The target is a DUF2147 domain-containing protein from Gilvibacter, possibly just one domain of it. Its site spans strands and loops and mixes hydrophobic, polar and charged side chains.

Target sequence: MKRRSLLFTVLFLLTHVVLTAQNSGKGPDAVLGRYWTPTKNAKIEIYKEGAKYYGKTVWTERSGVDTLNPDPKKRNQSLLGLVFLTDFTYDDGKYVDGQIYDPQNGNIYSCKMWLEPDGDLKARGYIGISLFGRTEVFEKIEE

The binder is an antibody Fv, with its heavy chain (HC) and light chain (LC) each numbered sequentially.

Starting design: VH: QVQLVQSGAEVKKPGASVKVSCKAFGYYFFSVPIHWVRQAPGQGLEWVGWIIFNSGEINYAQKFQGRVTMTRDTSISTAYMELSRLRSDDTAVYYCAREEFVSLALDIWGQGTMVTVSS VL: DIQMTQSPSSVSASVGDRVTIACRASESIYIFLNWYQQRPGKAPQLLIYAASNLQSGVPSRFSGSGSGTDFTLTINSLQPEDFATYYCQQFFSGRRTFGGGTKLEIK

In silico complex, binder last:
């Protein structure tokens, strides 16, 4: 392979890769991946099933069970693998109409989520309109 | 499941200080404001302040400003409340309680710590 | 600080009665009010959050209502275990305040 031909080939491939990476990171699926909980004692994974987005624990610092779950059949299930973010629909830059479950009291709240420019996930649990609630930050896990 | 366990009863003389601990057991997925609330014998509940466990940010009731210090040690999941220049009317049960992240209500309470200030 | 006034300070009632406890804020706190029950010798327990939402595990005979400055806790069909002191608490401001309490005595 001639030196000039190799140089153009490498430059073309580098330019192509950069453009592909920029375009792939902006869609509704940008939320997919792993995050630290606000307390950093667990990791979660955001995943998609059909047209909706979900979140489950994928690592917990200590073992535990979901003893306060509203469904008695689920009260012996591990906190590891707990699906606690459910049924989010992507709408105009946000993930809306979903729910967040708190295993520490058994309560289920309405929830919306969005990505910050740094890749961190904001989740706001609320009652009624979103005026009443608090926003929690799930720090993005790279790699 | 989730528990707040406080240090044992204290007997102090006027002018001394007391430091009460509150250890959190169980999993906290969300940020955890820990409140301190006291109750003198036969009296009502009185809010002392809160500390946000993750950041260490504090907010004290005006009455206790300058006498109360709230701290935490995240490595052992423990919050502390220190009250200085004790008076006899500081005799009370001191509770810690956690704030739930959506309802903002105090949904889990410690067992309380009796602090007695007497000569 | 926002002052919370409870009334009555005490009430005597019989099992099966309906009891109403009032709480008034010195300024509008919208719906940012909680209710707690404290049985003798025990730590307080959350009953109602955000004026009207029943905490998980609390019997349905308890209900809360109100907004702005005037709030009510209602106990329908009073039971012997409801003998306790009840506190309202505002969380509209960063500095929380409790009401003075209402002691419920069962005849």
């Amino acid at each position: 392979m001639k030196r000039r031909s190799l140089l153009f080939t490498v430059l073309f491939l580098l330019t192509h890769v950069v453009l592909t990476a920029q375009n792939s990171g902006k869609g509704p699926d940008a939320v997919l991946g792993r995050y630290w909980t606000p307390t950093k004692n667990a990791k979660i994974e955001i995943y998609k099933e059909g047209a909706k987005y979900y979140g489950k624990t994928v690592w917990t610092e200590r073992s535990g069970v979901d003893t306060l779950n509203p469904d008695p059949k689920k009260r012996n299930q591990s906190l590891l693998g707990l699906v606690f973010l459910t049924d989010f629909t992507y709408d105009d830059g946000k993930y809306v109409d979903g729910q967040i479950y708190d295993p520490q009291n058994g309560n289920i709240y309405s929830c919306k989520m969005w990505l910050e420019p740094d890749g961190d996930l904001k989740a706001r649990g609320y009652i009624g309109i979103s005026l009443f609630g608090r926003t929690e930050v799930f720090e993005k896990i790279e790699e | 499941q989730v528990q707040l366990v406080q240090s044992g009863a204290e007997v102090k003389k006027p002018g001394a200080s007391v430091k009460v601990s509150c250890k959190a057991f169980g999993y906290y997925f969300f940020s955890v404001p820990i409140h301190w609330v006291r109750q003198a014998p036969g009296q009502g509940l009185e809010w002392v302040g809160w500390i946000i466990f993750n950041s260490g940010e504090i907010n004290y009731a005006q009455k206790f400003q300058g006498r109360v210090t709230m701290t935490r040690d995240t490595s052992i999941s423990t919050a502390y409340m220190e009250l200085s220049r004790l008076r006899s009317d500081d005799t009370a049960v001191y509770y810690c309680a956690r704030e739930e992240f959506v309802s903002l209500a105090l949904d889990i309470w410690g067992q309380g710590t009796m602090v007695t200030v007497s000569s | 600080d926002i002052q919370m006034t409870q009334s009555p300070s005490s009430v005597s009632a019989s099992v099966g009665d309906r009891v109403t406890i009032a709480c008034r804020a010195s300024e509008s706190i919208y719906i940012f009010l909680n209710w707690y029950q404290q049985r003798p010798g025990k730590a307080p327990q959350l009953l109602i959050y955000a004026a009207s939402n029943l905490q998980s595990g609390v019997p349905s005979r308890f209900s809360g209502s109100g907004s702005g400055t005037d709030f009510t806790l209602t106990i329908n069909s009073l039971q012997p275990e409801d003998f306790a002191t009840y506190y309202c608490q505002q969380f509209f401001s960063g500095r929380r305040t409790f009401g003075g309490g209402t002691k419920l005595e069962i005849k």

All structures and binding effects described here come from computation, not experiment. Each round mutates the parent, meaning the best design so far, and is judged against it.

Problem. Round 1 makes HC N54S in CDR-H2. What is the predicted effect?

Solution. It is neutral, and the parent stays. HC Asn54 hydrogen-bonds to the backbone of target Pro38, whereas the shorter serine makes no lasting contact. Either that bond is worth little, or new contacts from HC Tyr27 to target Asn41 and Ala42 offset its loss.

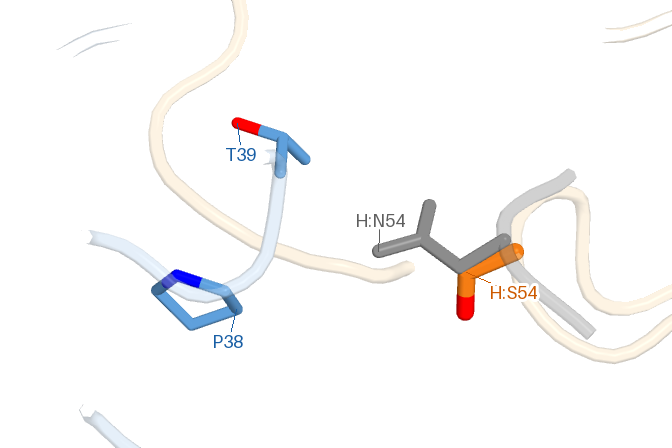
HC N54S is shown near target Pro38 and Thr39, with the old side chain gray, the new one orange and target residues blue. Dashes in these pictures mark polar contacts in a single prediction; some don't hold up in repeat predictions, and the text doesn't count them.

Problem. How does HC L104N, in CDR-H3, fare in round 2?

Solution. Predicted binding is essentially unchanged, so the mutation is dropped. HC Leu104 only grazes target Arg134, while asparagine hydrogen-bonds to it. A polar group must shed water to form such a bond, which may cancel the benefit.

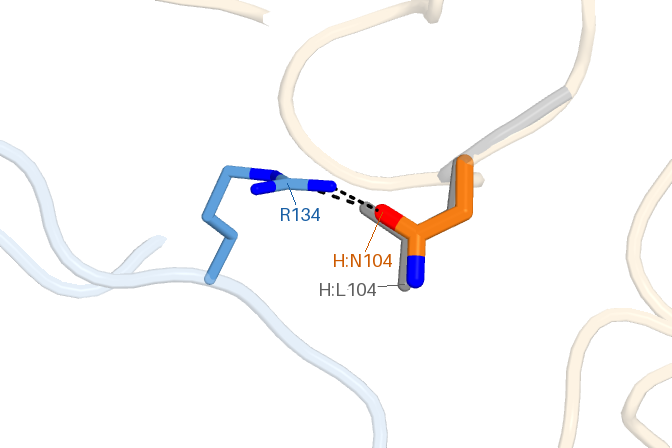
HC L104N is shown beside target Arg134.

Problem. Round 3 combines HC F30H + HC S31R + HC E100Y across CDR-H1 and CDR-H3. What follows?

Solution. The predicted effect is strongly negative, and the parent is kept. In the parent, HC Phe30 rests against target Ile100, Asp102 and Glu136, the HC Ser31 backbone hydrogen-bonds to target Arg134 and Glu136, and HC Glu100 bonds to target Tyr109. The variant cannot be placed reliably, so its contacts are unknown. A more polar ring beside a bulky arginine may disrupt the fit of CDR-H1, but no single mutation can be blamed.

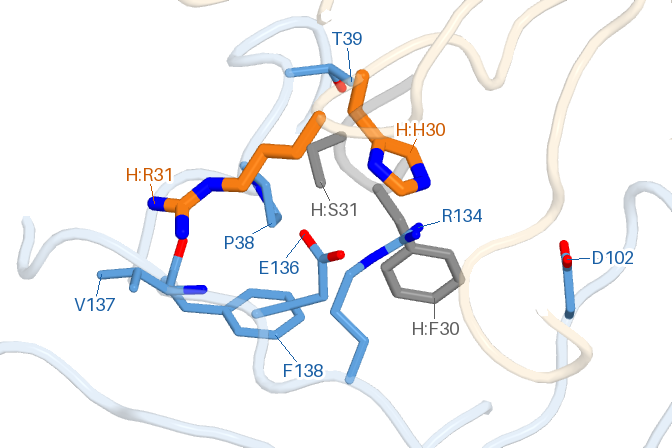
HC F30H + HC S31R are overlaid on the parent's pose, near target Asp102, Arg134 and Glu136.

Problem. What does LC N53F, in CDR-L2, do in round 4?

Solution. Its predicted effect is neutral, and it is not retained. Phenylalanine lies against target Ile127, which LC Asn53 only brushes. The pairing is chemically suitable but apparently adds little, and a hydrogen bond from HC Gln1 to target Thr67 is lost elsewhere.

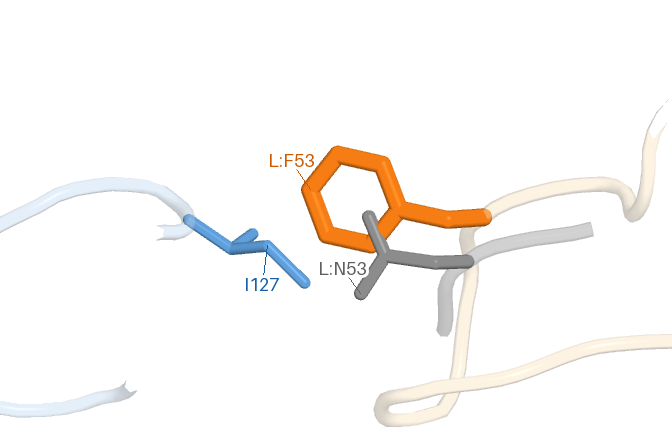
LC N53F is shown next to target Ile127.

Problem. Round 5 tries HC R98S at the base of CDR-H3. How does it compare?

Solution. The prediction is level with the parent, which stays. HC Arg98 forms a salt bridge with target Asp102 and a hydrogen bond with target Gln104; serine keeps only a faint contact with the latter. The arginine's interactions may do little more than repay the cost of desolvating and ordering it.

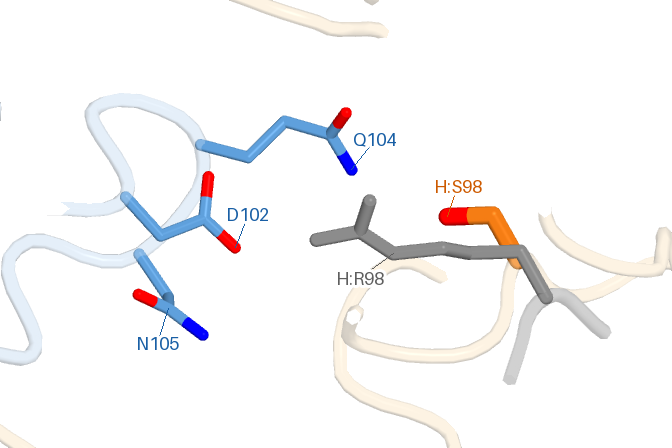
HC R98S is shown with target Asp102, Gln104 and Asn105.

Problem. In round 6, what comes of HC S103T in CDR-H3?

Solution. The predicted effect is negligible, so serine remains. HC Ser103 skims target Tyr109 and Ile127, and threonine skims target Ile127 and Phe132. The extra methyl group creates no substantial packing.

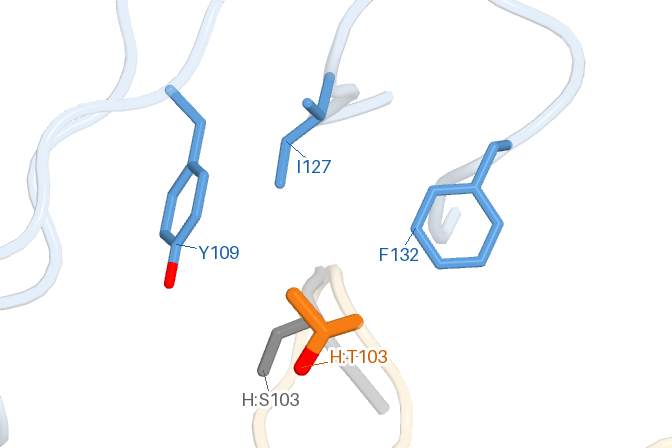
HC S103T is shown among target Tyr109, Ile127 and Phe132.

Problem. Round 7 makes HC P33Y in CDR-H1. What is the result?

Solution. The predicted effect is strongly positive, and this variant becomes the parent. Both proline and tyrosine sit against target Arg134, so the contacts alone do not explain the gain. One possibility is that the aromatic ring offers the arginine a cation–π interaction; another is that removing proline relaxes the loop.

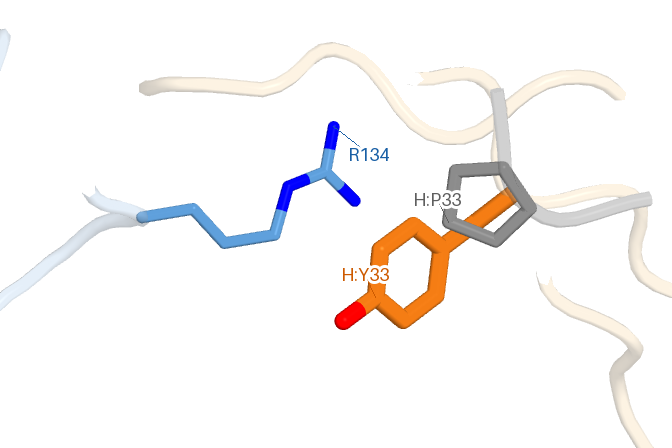
HC P33Y is shown beside target Arg134.

Problem. Round 8 alters each heavy-chain CDR with HC F29Y + HC N54T + HC I108V. How does the set fare?

Solution. Together they have a neutral predicted effect and are set aside. HC Phe29 contacts target Thr37, Ala42 and Pro103. Tyrosine keeps the first, trades the others for target Thr57 and Phe84, and hydrogen-bonds to that Thr57, perhaps an even exchange. HC positions 54 and 108 have little or no contact before or after.

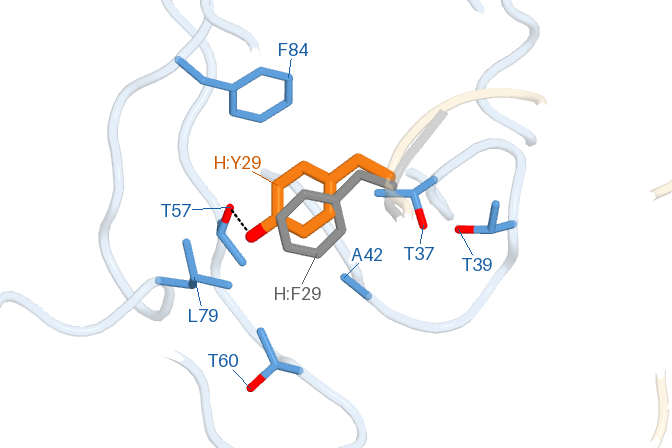
HC F29Y is shown with target residues including Thr37, Ala42, Thr57 and Phe84.

Problem. What happens in round 9, with HC V102Y + HC S103W + LC A50E in CDR-H3 and CDR-L2?

Solution. A large negative effect is predicted, and the parent stands. HC Val102 fits against target Tyr109, Gly125, Tyr126 and Ile127. Its replacement hydrogen-bonds to the target backbone, HC Trp103 meets target Ile127, and LC Glu50 meets target Phe132. However, HC Glu100 loses its packing with target Tyr109, as does HC Phe101 with target Asp102. The large rings may displace CDR-H3, and a charge beside a hydrophobic ring may be costly, though these causes cannot be separated.

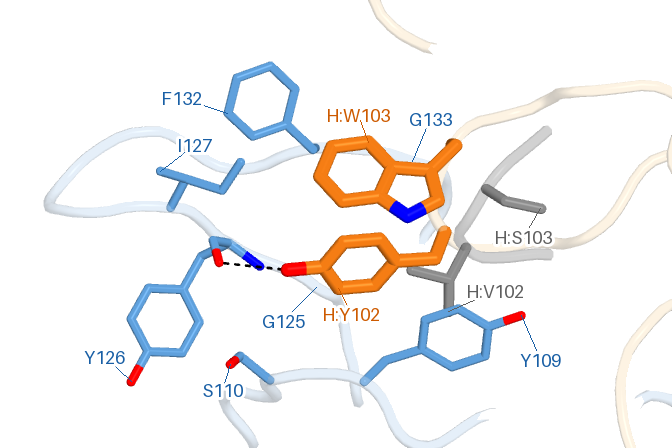
HC V102Y + HC S103W are shown near target Tyr109, Gly125, Tyr126 and Ile127.

Problem. Round 10 applies HC D107G + LC Y30I + LC F32G in CDR-H3 and CDR-L1. What is the effect?

Solution. The predicted effect is positive, and all three are carried forward. LC Gly32 gives up most of the old ring's contact with target Phe132, but LC Ile30 and LC Phe92 now engage that residue. HC Gly107 loses only a marginal contact with target Asn105. The light chain may settle better around target Phe132, though the credit belongs to the set.

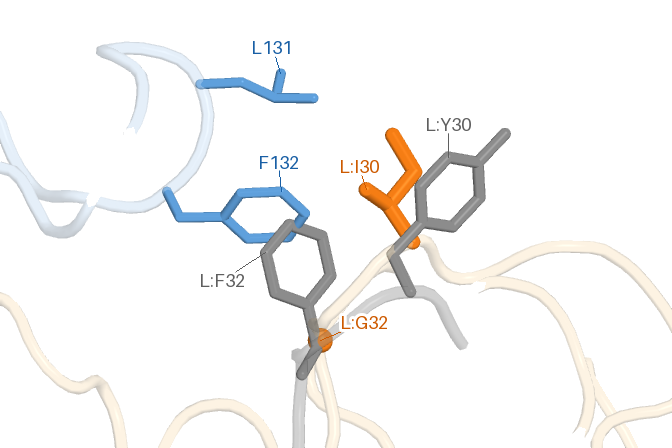
LC Y30I + LC F32G are shown with target Leu131 and Phe132.

Problem. How does LC I30V, in CDR-L1, compare in round 11?

Solution. No appreciable change is predicted, and isoleucine stays. Both branched side chains lean on target Phe132, suggesting that isoleucine's extra carbon is dispensable.

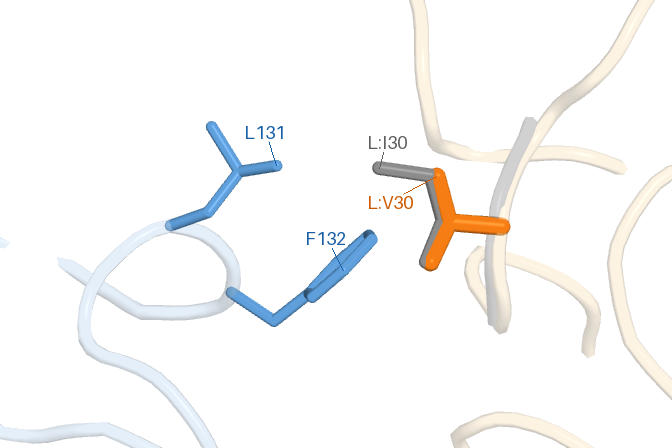
LC I30V is shown near target Leu131 and Phe132.

Problem. Round 12 introduces HC Y27Q in CDR-H1. What does it do?

Solution. The predicted effect is neutral, leaving the parent in place. HC Tyr27 touches target Asn41, Thr60, Arg62 and Leu79 and hydrogen-bonds to the nearby target backbone. Glutamine retains only the bond to the backbone of target Arg62. The contacts do not explain why so much can be lost so cheaply.

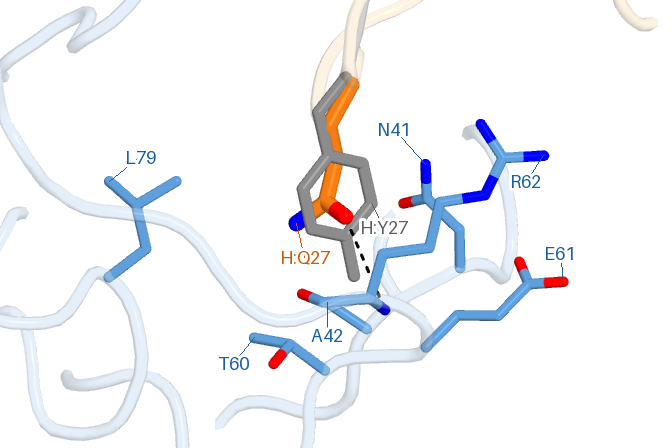
HC Y27Q is shown with target Asn41, Thr60, Arg62 and Leu79.

Problem. What is the outcome of HC F101H, in CDR-H3, in round 13?

Solution. The predicted effect is negative, so phenylalanine is kept. HC Phe101 lies against target Ile100, Asp102, Tyr109, Arg134 and Glu136. Histidine gains a hydrogen bond to target Asp102 but loses contact with target Ile100 and Arg134. The bond seems a poor substitute for nonpolar packing.

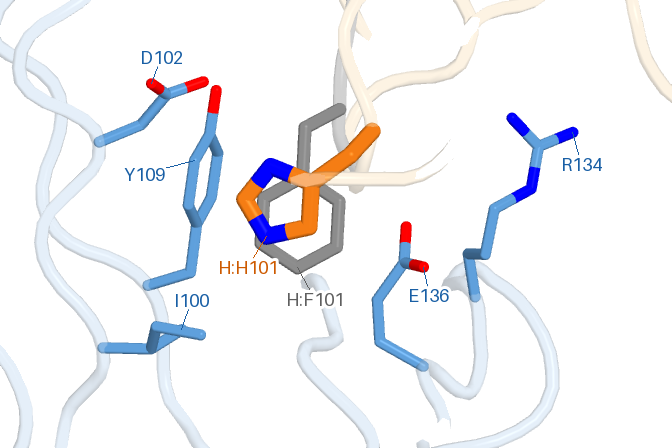
HC F101H is shown among target Ile100, Asp102, Tyr109, Arg134 and Glu136.

Problem. Round 14 tries HC F101L at the same position. How does it fare?

Solution. Here the predicted effect is neutral, and the parent remains. Leucine preserves packing with target Ile100, Asp102, Tyr109 and Glu136, and its backbone hydrogen-bonds to target Arg134. Taken with histidine, this suggests that hydrophobicity matters more here than aromaticity.

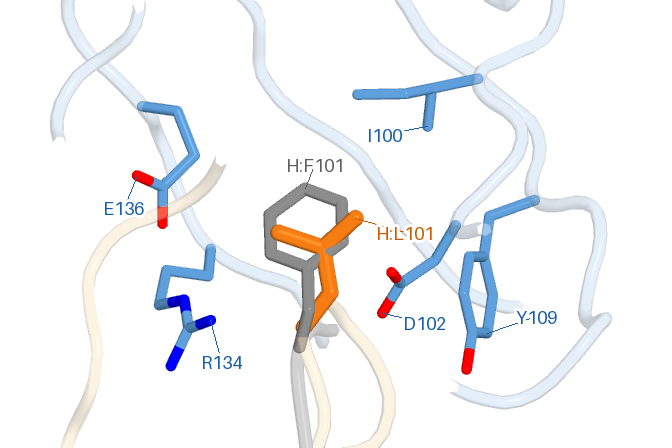
HC F101L is shown among target Ile100, Asp102, Tyr109, Arg134 and Glu136.

Problem. Round 15 joins HC Y33E + HC E100N + LC I31L, in CDR-H1, CDR-H3 and CDR-L1. What results?

Solution. The combination has a negative predicted effect and is dropped. HC Glu33 replaces tyrosine's packing against target Arg134 with a salt bridge. HC Asn100 touches target Asn105 without the former hydrogen bond. LC Leu31 adds contact with target Ile127, while LC Ile30 and LC Phe92 lose target Phe132. Given round 7, losing the tyrosine is a plausible cause, but it is not isolated here.

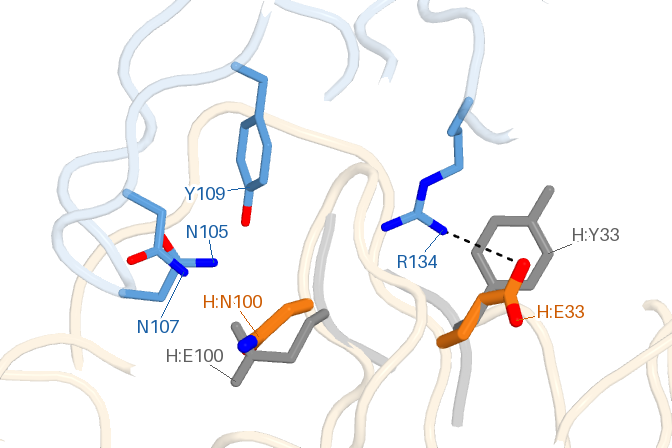
HC Y33E + HC E100N are shown with target Asn105, Asn107, Tyr109 and Arg134.

Problem. In round 16, what does LC F91A do in CDR-L3?

Solution. Its predicted effect is positive, making this the new parent. LC Phe91 presses against target Phe132, which alanine scarcely reaches. LC Ile30 shifts from target Phe132 to Leu131, LC Phe92 also lets go of target Phe132, and LC Ile31 gains target Ile127. The HC Phe29 backbone adds a hydrogen bond to target Gln104. Removing bulk may let the light chain lie more evenly along this hydrophobic loop.

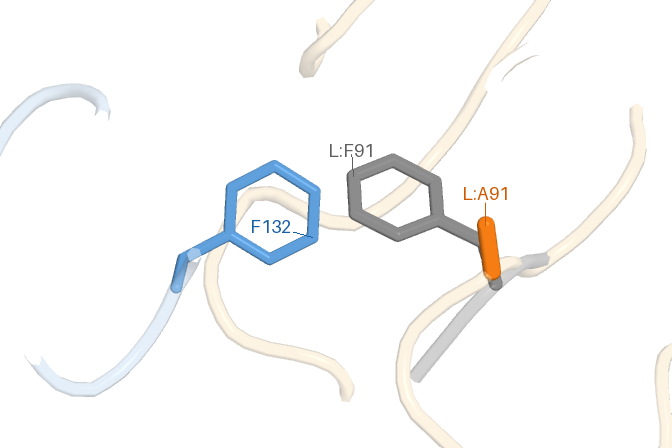
LC F91A is shown beside target Phe132.

Problem. Round 17 makes HC F30Q in CDR-H1. What is expected?

Solution. A negative effect is predicted, and the parent is retained. HC Phe30 nestles among target Phe84, Ile100, Asp102, Glu136 and Phe138. Glutamine keeps only Glu136 of these and hydrogen-bonds to target Gln104, probably leaving a hydrophobic patch poorly covered.

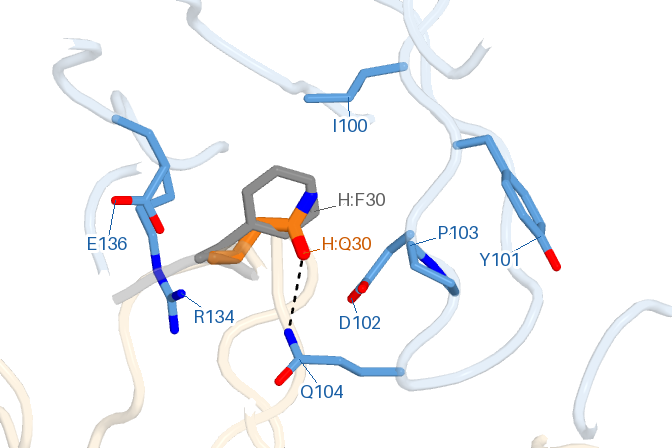
HC F30Q is shown near target Ile100, Asp102, Gln104 and Glu136.

The best design overall is the round 16 variant, carrying HC P33Y + HC D107G + LC Y30I + LC F32G + LC F91A. Its predicted binding is far better than that of the start, and its interface is modelled with confidence.

Final design: VH: QVQLVQSGAEVKKPGASVKVSCKAFGYYFFSVYIHWVRQAPGQGLEWVGWIIFNSGEINYAQKFQGRVTMTRDTSISTAYMELSRLRSDDTAVYYCAREEFVSLALGIWGQGTMVTVSS VL: DIQMTQSPSSVSASVGDRVTIACRASESIIIGLNWYQQRPGKAPQLLIYAASNLQSGVPSRFSGSGSGTDFTLTINSLQPEDFATYYCQQAFSGRRTFGGGTKLEIK

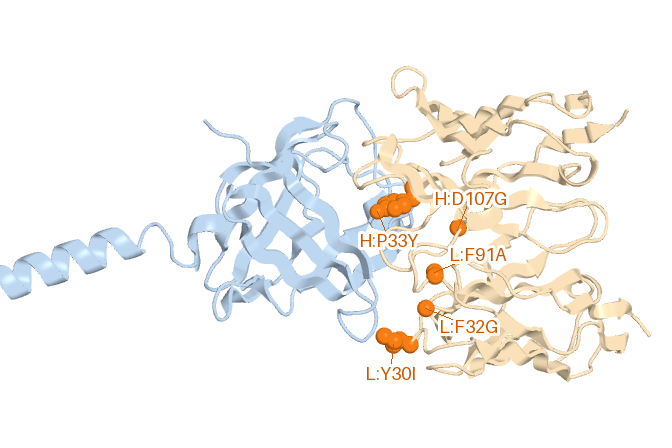
The final complex is shown with the target pale blue, the binder pale orange and side chains that differ from the start as orange spheres.

Against this target, the predictions favor hydrophobic side chains at HC positions 30 and 101, over the strand surface around target Ile100. Phenylalanine suits both, and leucine serves about equally at HC 101. They also favor tyrosine at HC 33 against target Arg134, which forms a salt bridge with HC Glu99. Compact residues at HC 102 and 103 appear the safer choice near target Tyr109 and Ile127.

On the light chain, the predictions favor branched hydrophobic residues at LC 30 and 31, facing the target loop from Ile127 to Phe132, with a small residue at LC 91. Glycine at LC 32 fits this picture, although it is tested only in combination. HC positions 27, 54, 98 and 104 tolerate the substitutions tried.

The changes to avoid are polar replacements at HC 30 or 101 and, less certainly, large rings at HC 102 and 103 or glutamate in place of HC Tyr33. In these predictions, a new hydrogen bond or salt bridge is no reason to give up well-fitted hydrophobic packing.